The surface covered by the binder comprised one face of a helix and the adjoining loop in an endonuclease domain-containing protein from Bacillaceae. The binder was a 67-residue miniprotein that met this surface with two helices. All structures and changes in binding described here were computed, and none was measured at the bench.

Target sequence: MERRLYNALVLNGYCVQTQVKCGPYRIDLVIGKLAIECDGKASHSFPSQKAHDRKKDAYLRKQGYKVVRISGNSIVNRMPQVLKRVKTRLN

Starting binder sequence: SNIKIQRAAYKRERKRVRAILLKYIALAEAAASKGYDGKADYYTSKANKLLERIQRLNKLIQELENQ

Structure prediction before any mutation:
């Protein structure tokens, strides 16, 4: 799922970095100061994982990132809407 | 200026490479639908290399836009 989003973003003219380290965290995809987190697994529905995700997002925002969390289902089934979200967040 | 001409040249090359990439994607899909997995993998590998080239062109274009 992450690779599928990476490919789509590159084809749409974005300069995409992958697996970017930021303090104790690693960001799945980065375009400028937009951090894109691919949330593709059912394990992200667990309360402890949601709490971890909130801590990570808060840390990244303190470092100057805008954060977008994108589901694997939307990558597979709604790529045009995903690309629109990314474009909107970058503007 | 020379920067605008060079940027336009990179954008034209990106368009050309993207067209070739789409042809390889179509070839990979056709091969996979017929059960020709080796050919499908070959075409997919070619498409991935062209995608890397597009990524480099994106960076070159961005660098020129930042000047």
């Amino acid at each position: 799922m992450e690779r599928r989003l990476y490919n789509a973003l590159v084809l749409n003219g974005y300069c995409v970095q992958t697996q970017v380290k930021c303090g104790p965290y690693r960001i799945d995809l980065v375009i400028g100061k937009l951090a894109i987190e691919c949330d593709g697994k059912a394990s992200h529905s667990f309360p402890s994982q949601k709490a971890h995700d909130r801590k990570k997002d808060a840390y990244l925002r303190k470092q100057g990132y805008k954060v977008v969390r994108i589901s694997g289902n939307s990558i597979v089934n709604r790529m045009p809407q995903v690309l629109k979200r990314v474009k909107t967040r970058l503007n | 200026s020379n920067i605008k001409i060079q940027r336009a040249a990179y954008k034209r090359e990106r368009k050309r490479v993207r067209a070739i990439l789409l042809k390889y994607i179509a070839l990979a899909e056709a091969a996979a639908s017929k059960g020709y997995d080796g050919k499908a993998d070959y075409y997919t590998s070619k498409a991935n290399k062209l995608l890397e080239r597009i990524q480099r062109l994106n960076k070159l274009i961005q660098e020129l836009e930042n000047q």

In the starting model, the binder's first helix reached target Leu11 through Arg18 and Leu21, while its second ran from target Asn7 and Val10 to the loop spanning Gly13 to Val16. Each round compared a variant with the template, the best design up to that point, and replacements were carried forward only if the variant ranked higher.

In round 1, there was reason to expect that Leu21Glu with Asn48Arg made binding weaker. Leu21 had rested against target Leu11, and Asn48, on the second helix, had grazed target Arg3. A carboxylate is a poor partner for leucine, but the variant could not be placed reliably, and neither replacement could be blamed alone.

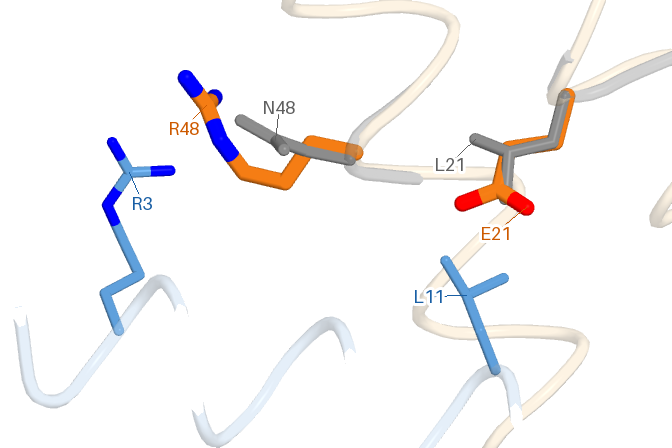
Leu21Glu and Asn48Arg overlaid on the template's pose near target Arg3 and Leu11, with old side chains gray, new ones orange and target residues blue. Only one of the repeated predictions is pictured each time, with dashes for its possible hydrogen bonds; the text follows the consensus of the predictions, so the two can differ.

Following Leu51Val in round 2, the binder was predicted to bind more tightly, and it became the template. On the second helix, leucine had contacted target Asn7, Val10 and Leu11, whereas valine lay against Tyr6, Asn7 and Val10. Binder Glu52 also gained a hydrogen bond to Tyr6, suggesting that the shorter side chain let the helix settle toward the tyrosine.

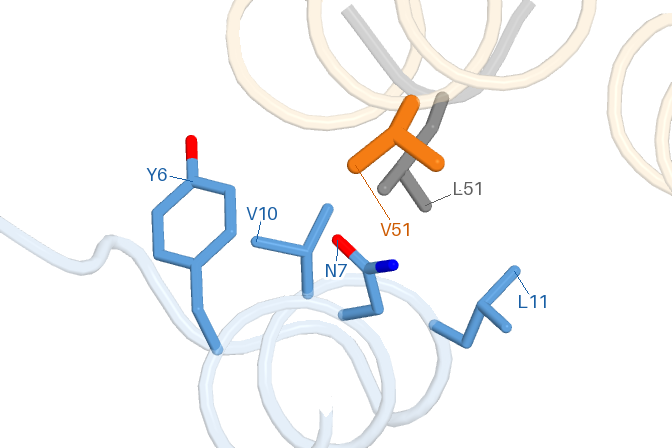
Leu51Val with target Tyr6, Asn7, Val10 and Leu11.

The modelled interface after Lys59Glu in round 3 was plausibly less stable. Both side chains reached from the second helix to target Cys15, so the contacts did not explain the decline.

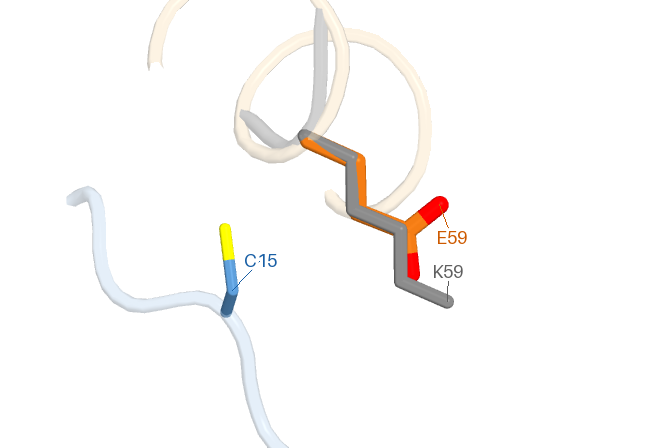
Lys59Glu beside target Cys15.

For round 4, the model suggested that Asn48Ser left affinity far lower than before. In this template Asn48 formed a hydrogen bond with target Arg3. Serine, probably too short to span the gap, kept no consistent contact with the target.

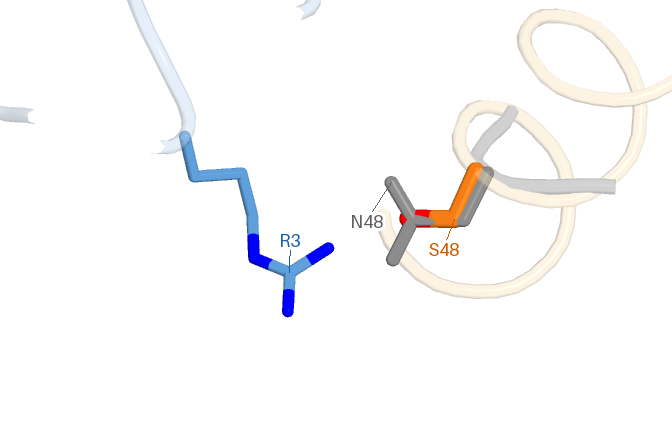
Asn48Ser near target Arg3.

Predicted binding by the Asn48Gln variant of round 5 trailed that of the template. Glutamine retained the amide but only brushed target Arg3, its extra methylene perhaps carrying that group out of hydrogen-bonding position.

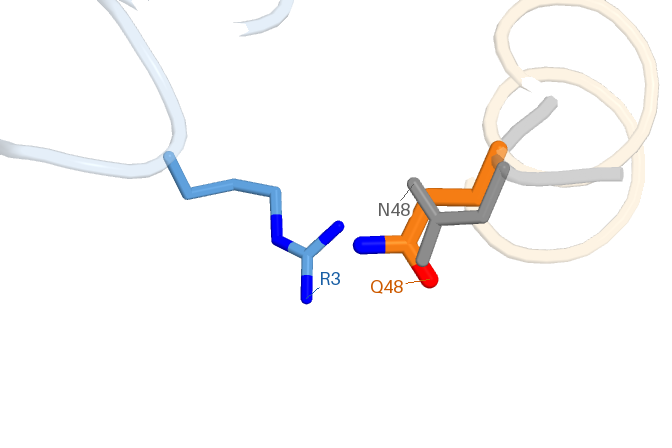
Asn48Gln near target Arg3.

In round 6, there was reason to expect that Glu52Leu made binding much weaker. Leucine could not accept the hydrogen bond that glutamate had received from target Tyr6, a likely reason why no dependable binding arrangement emerged.

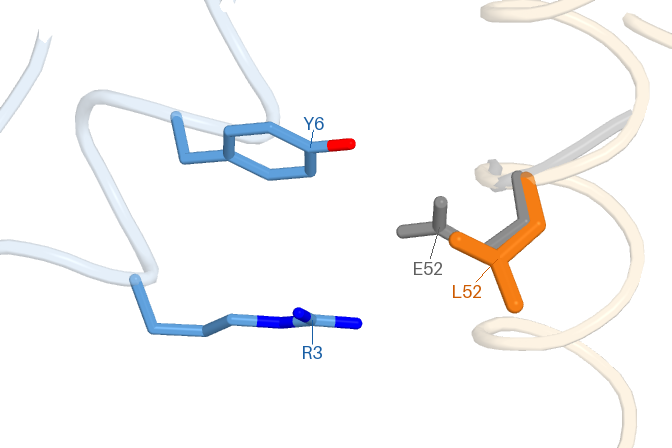
Glu52Leu overlaid on the template's pose, with target Arg3 and Tyr6.

Following Glu52Gln in round 7, the binder was expected to bind far less tightly. Although similar to glutamate in size, glutamine lost the bond to target Tyr6 and formed no lasting contact in its place. This pointed to a need for the charged carboxylate, the stronger hydrogen-bond acceptor.

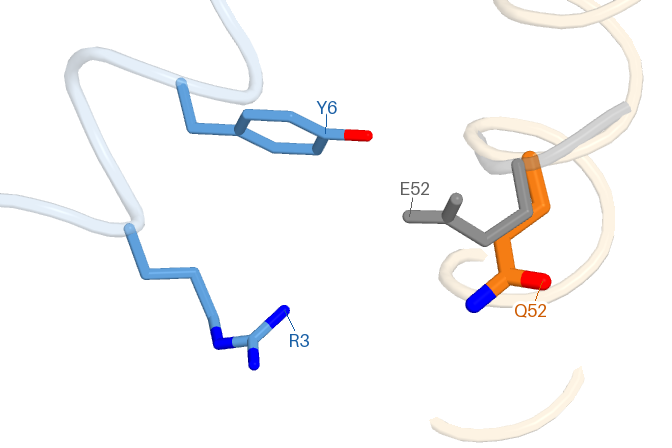
Glu52Gln with target Arg3 and Tyr6.

The computed interface after Arg14Glu and Gln55Ala in round 8 was plausibly much less stable. Arg14, on the first helix, had only skimmed target Gly13. Gln55, on the second, had lain against target Val10, Cys15 and Val16 and hydrogen-bonded to the Val16 backbone. Truncating it seemed the greater loss, but the replacements were not separated and the variant's placement was uncertain.

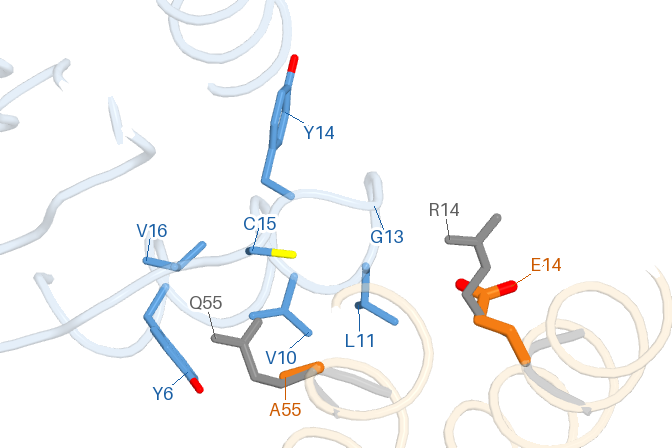
Arg14Glu and Gln55Ala overlaid on the template's pose, with target residues including Val10, Gly13, Cys15 and Val16.

For round 9, the model suggested that Glu52Met with Gln55Phe left affinity far lower. These nonpolar side chains could not reproduce the hydrogen bonds to target Tyr6 and the Val16 backbone, which may explain why the complex was poorly defined.

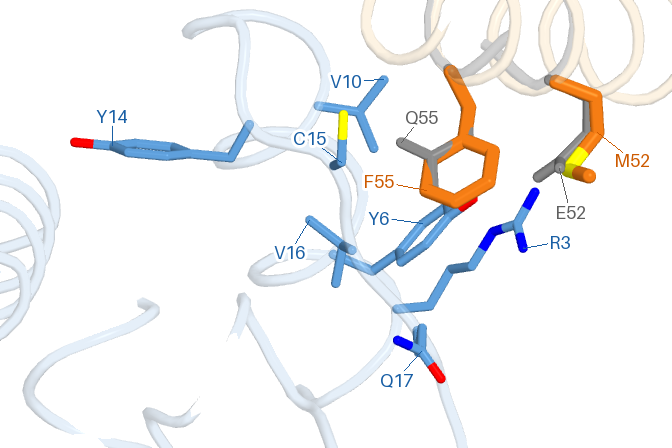
Glu52Met and Gln55Phe overlaid on the template's pose, with target residues including Arg3, Tyr6, Val10 and Val16.

Predicted binding by the Lys59Asn variant of round 10 fell far behind that of the template. Lysine had leaned on target Cys15, whereas the variant had no reliable placement. Asparagine may have lacked the reach for that contact.

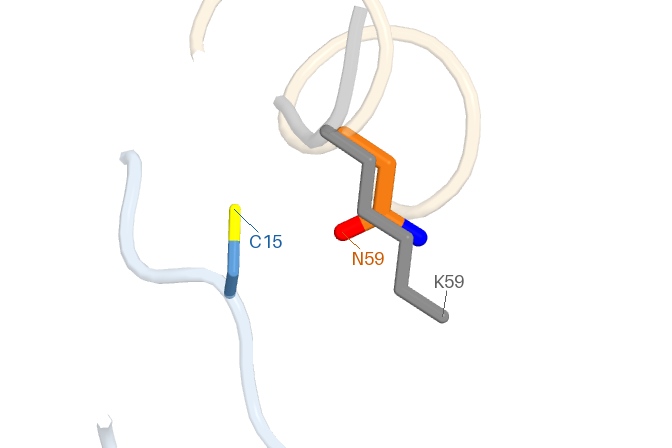
Lys59Asn with target Cys15.

In round 11, there was reason to expect that Glu52Tyr with Gln55Phe weakened binding greatly. Aromatic rings replaced the groups bonded to target Tyr6 and Val16, and no convincing complex resulted. Added bulk apparently could not substitute for those polar contacts.

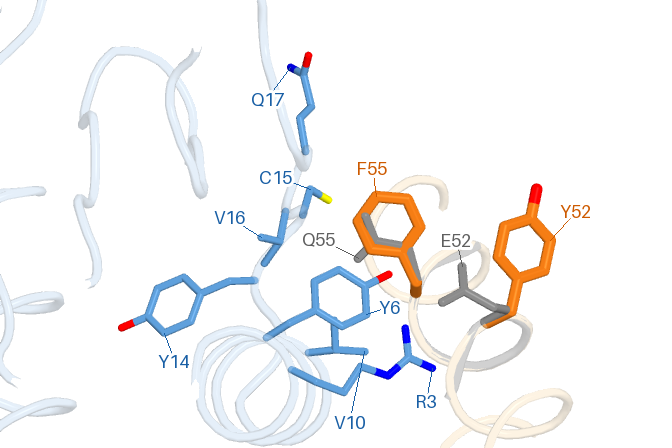
Glu52Tyr and Gln55Phe overlaid on the template's pose, with target residues including Arg3, Tyr6, Val10 and Val16.

Following Val51Ile in round 12, the binder was predicted to bind about as tightly as the template, and valine was retained. Isoleucine touched the same target residues, Tyr6, Asn7 and Val10. Both side chains branch at the beta carbon, unlike leucine, so shape seemed to matter more than size alone.

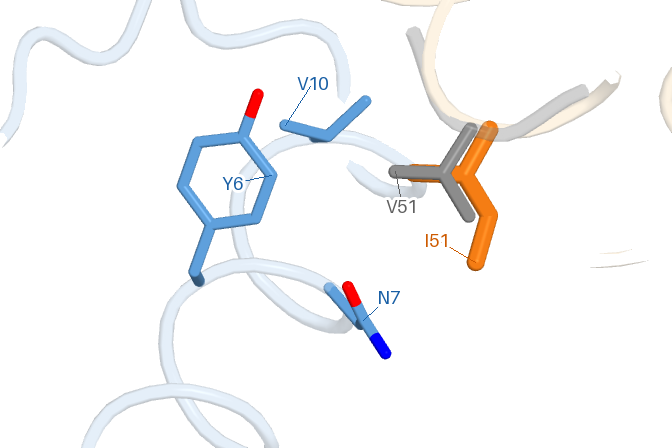
Val51Ile with target Tyr6, Asn7 and Val10.

The modelled interface after Gln62Trp in round 13 was plausibly as stable as before, and glutamine stayed. Either residue, late in the second helix, contacted target Cys15, and the larger ring found no new partner. The hydrogen bond from binder Asn48 to target Arg3 disappeared without evident cost.

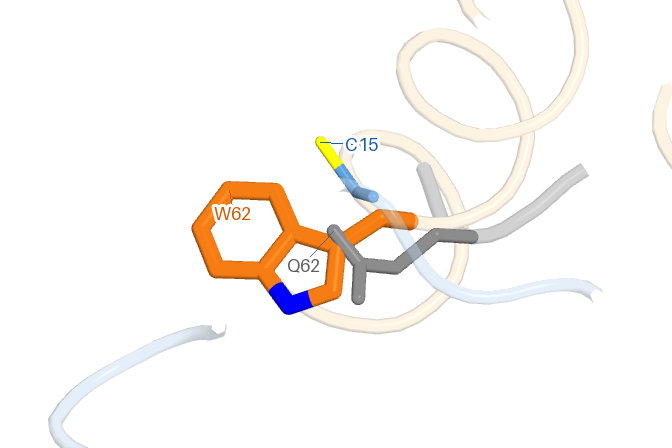
Gln62Trp beside target Cys15.

For round 14, the model suggested that Gln55Asn left affinity higher than before, and the variant became the template. Asparagine gave up packing against target Cys15 and Val16, but kept the Val10 contact and the Val16 backbone bond and added a hydrogen bond to Tyr6. The shorter amide seemed well placed to bridge the target's helix and loop. Binder Asn48 again lost its bond to Arg3, so that bond alone was unlikely to explain the earlier preference for asparagine at position 48.

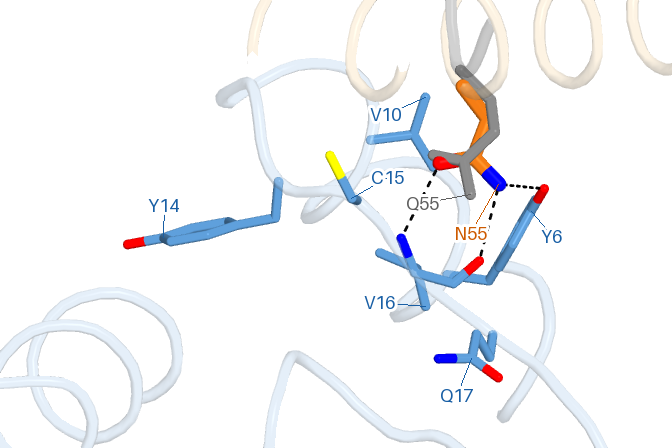
Gln55Asn with target residues including Tyr6, Val10, Cys15 and Val16.

Predicted binding by the variant carrying Val51Leu and Lys59Arg in round 15 trailed that of the template by a wide margin. Leucine exchanged target Tyr6 for Leu11, and binder Glu52 lost both its hydrogen bond and its packing with Tyr6, mirroring round 2. Arginine made only glancing contact with target Cys15 and may have added to the loss.

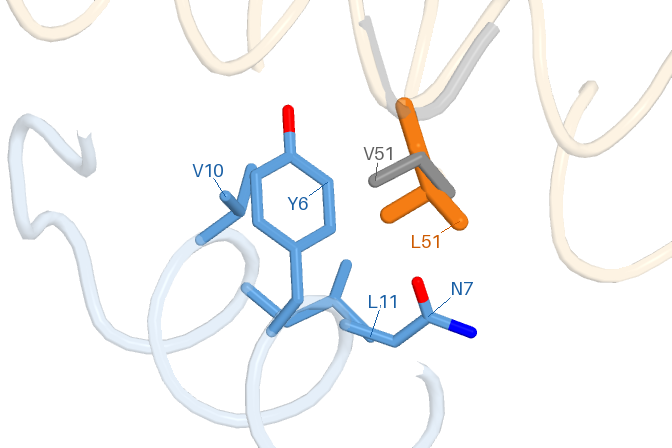
Val51Leu with target Tyr6, Asn7, Val10 and Leu11.

In round 16, there was reason to expect that Val51Trp with Asn58Trp made binding much weaker. Asn58, on the second helix, had hydrogen-bonded to the backbone of target Val10 and Tyr14 while nestling against Gly13 and Tyr14. The variant could not be positioned with confidence, perhaps because that amide was gone or because either indole crowded the target.

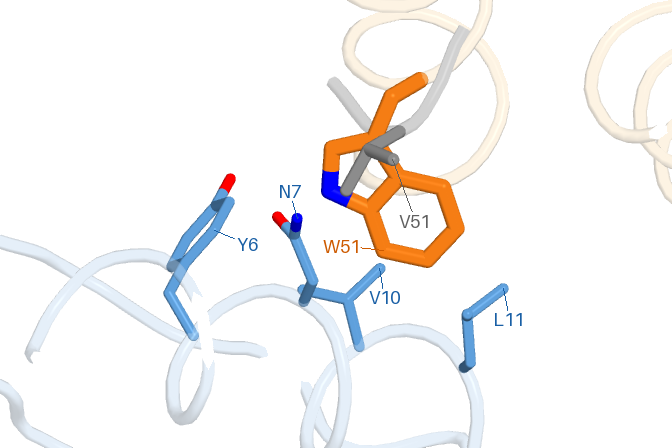
Val51Trp overlaid on the template's pose, with target Tyr6, Asn7, Val10 and Leu11.

Following Asn48Gln and Glu52Val in round 17, the binder was expected to bind far less tightly. Asn48 had been only lightly in touch with target Arg3, whereas Glu52 had both bonded to and packed against Tyr6. No clear binding mode remained, and earlier rounds gave grounds to suspect both replacements.

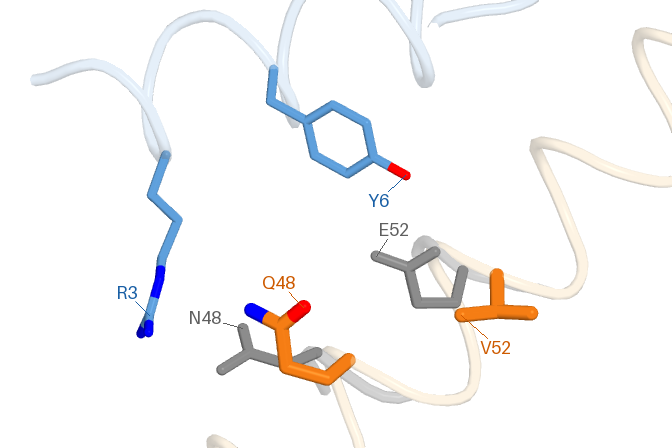
Asn48Gln and Glu52Val with target Arg3 and Tyr6.

The computed interface after Glu52Ile and Asn55Leu in round 18 was plausibly far less stable. Hydrocarbon side chains could supply neither the hydrogen bonds to target Tyr6 nor the one to the Val16 backbone, a probable reason why the binder found no settled position.

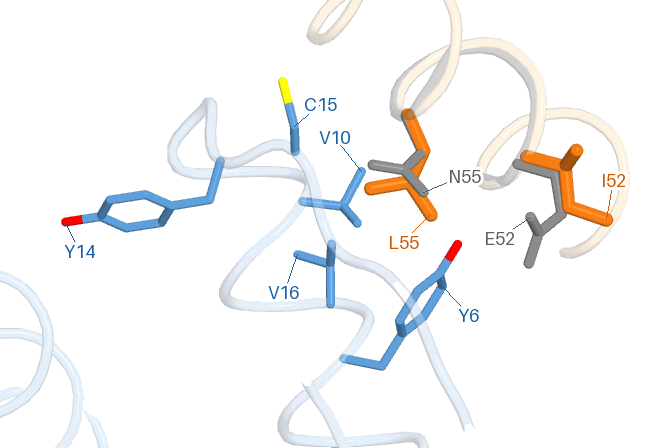
Glu52Ile and Asn55Leu overlaid on the template's pose, with target residues including Tyr6, Val10 and Val16.

For round 19, the model suggested that Asn2Met with Leu21Ala left affinity higher, and both first-helix replacements were kept. Position 2 had no persistent target contact before or after, while alanine largely withdrew from target Leu11. Elsewhere, binder Asn48 gained a hydrogen bond to target Asn7. Less bulk at position 21 may have let the binder reseat, although neither replacement was examined alone.

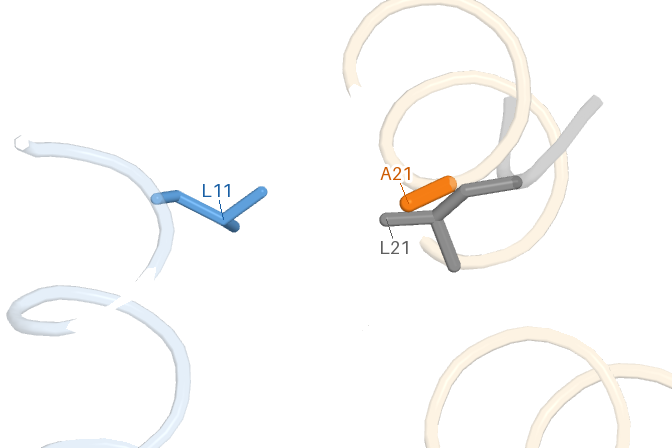
Leu21Ala near target Leu11.

This variant was the best of the series and ranked far above the start in predicted binding. It carried Asn2Met, Leu21Ala, Leu51Val and Gln55Asn, and its interface was modelled with confidence.

Final binder sequence: SMIKIQRAAYKRERKRVRAIALKYIALAEAAASKGYDGKADYYTSKANKLVERINRLNKLIQELENQ

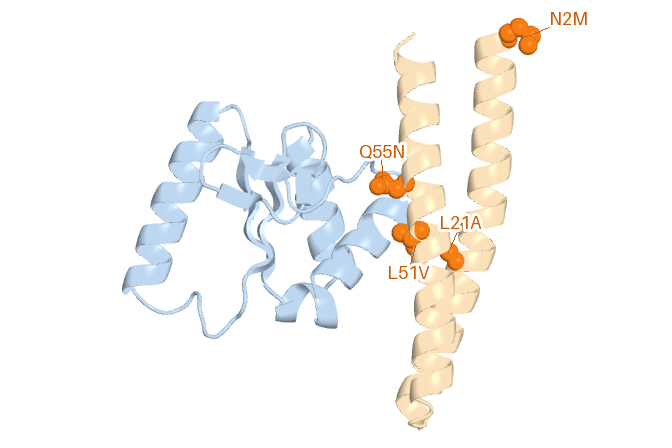
The final complex, with the target pale blue, the binder pale orange and the side chains that differ from the start as orange spheres.

Overall, the predictions favored an interface carried by the binder's second helix, supported from the first by a hydrogen bond between Arg18 and the backbone of target Leu11. Position 51 called for a beta-branched hydrophobic residue, valine or isoleucine, against target Tyr6, Asn7 and Val10, with binder Ile54 also covering Val10. Position 52 called for glutamate, which bonded to target Tyr6 and, in the final model, formed a salt bridge with Arg3. Asparagine was preferred at position 48, beside target Arg3 and Asn7, and at 55, between Tyr6 and the Val16 backbone. Binder Asn58 also engaged the target backbone, although it was never varied alone. Against target Cys15, lysine was the best residue tried at position 59, whereas 62 accepted glutamine or tryptophan.

The predictions argued against leucine at position 51, loss of the carboxylate at 52, serine or glutamine at 48, and glutamate or asparagine at 59. They also disfavored every variant that placed a nonpolar or aromatic side chain at 52, 55 or 58, where this target appeared to need accurately positioned hydrogen bonds.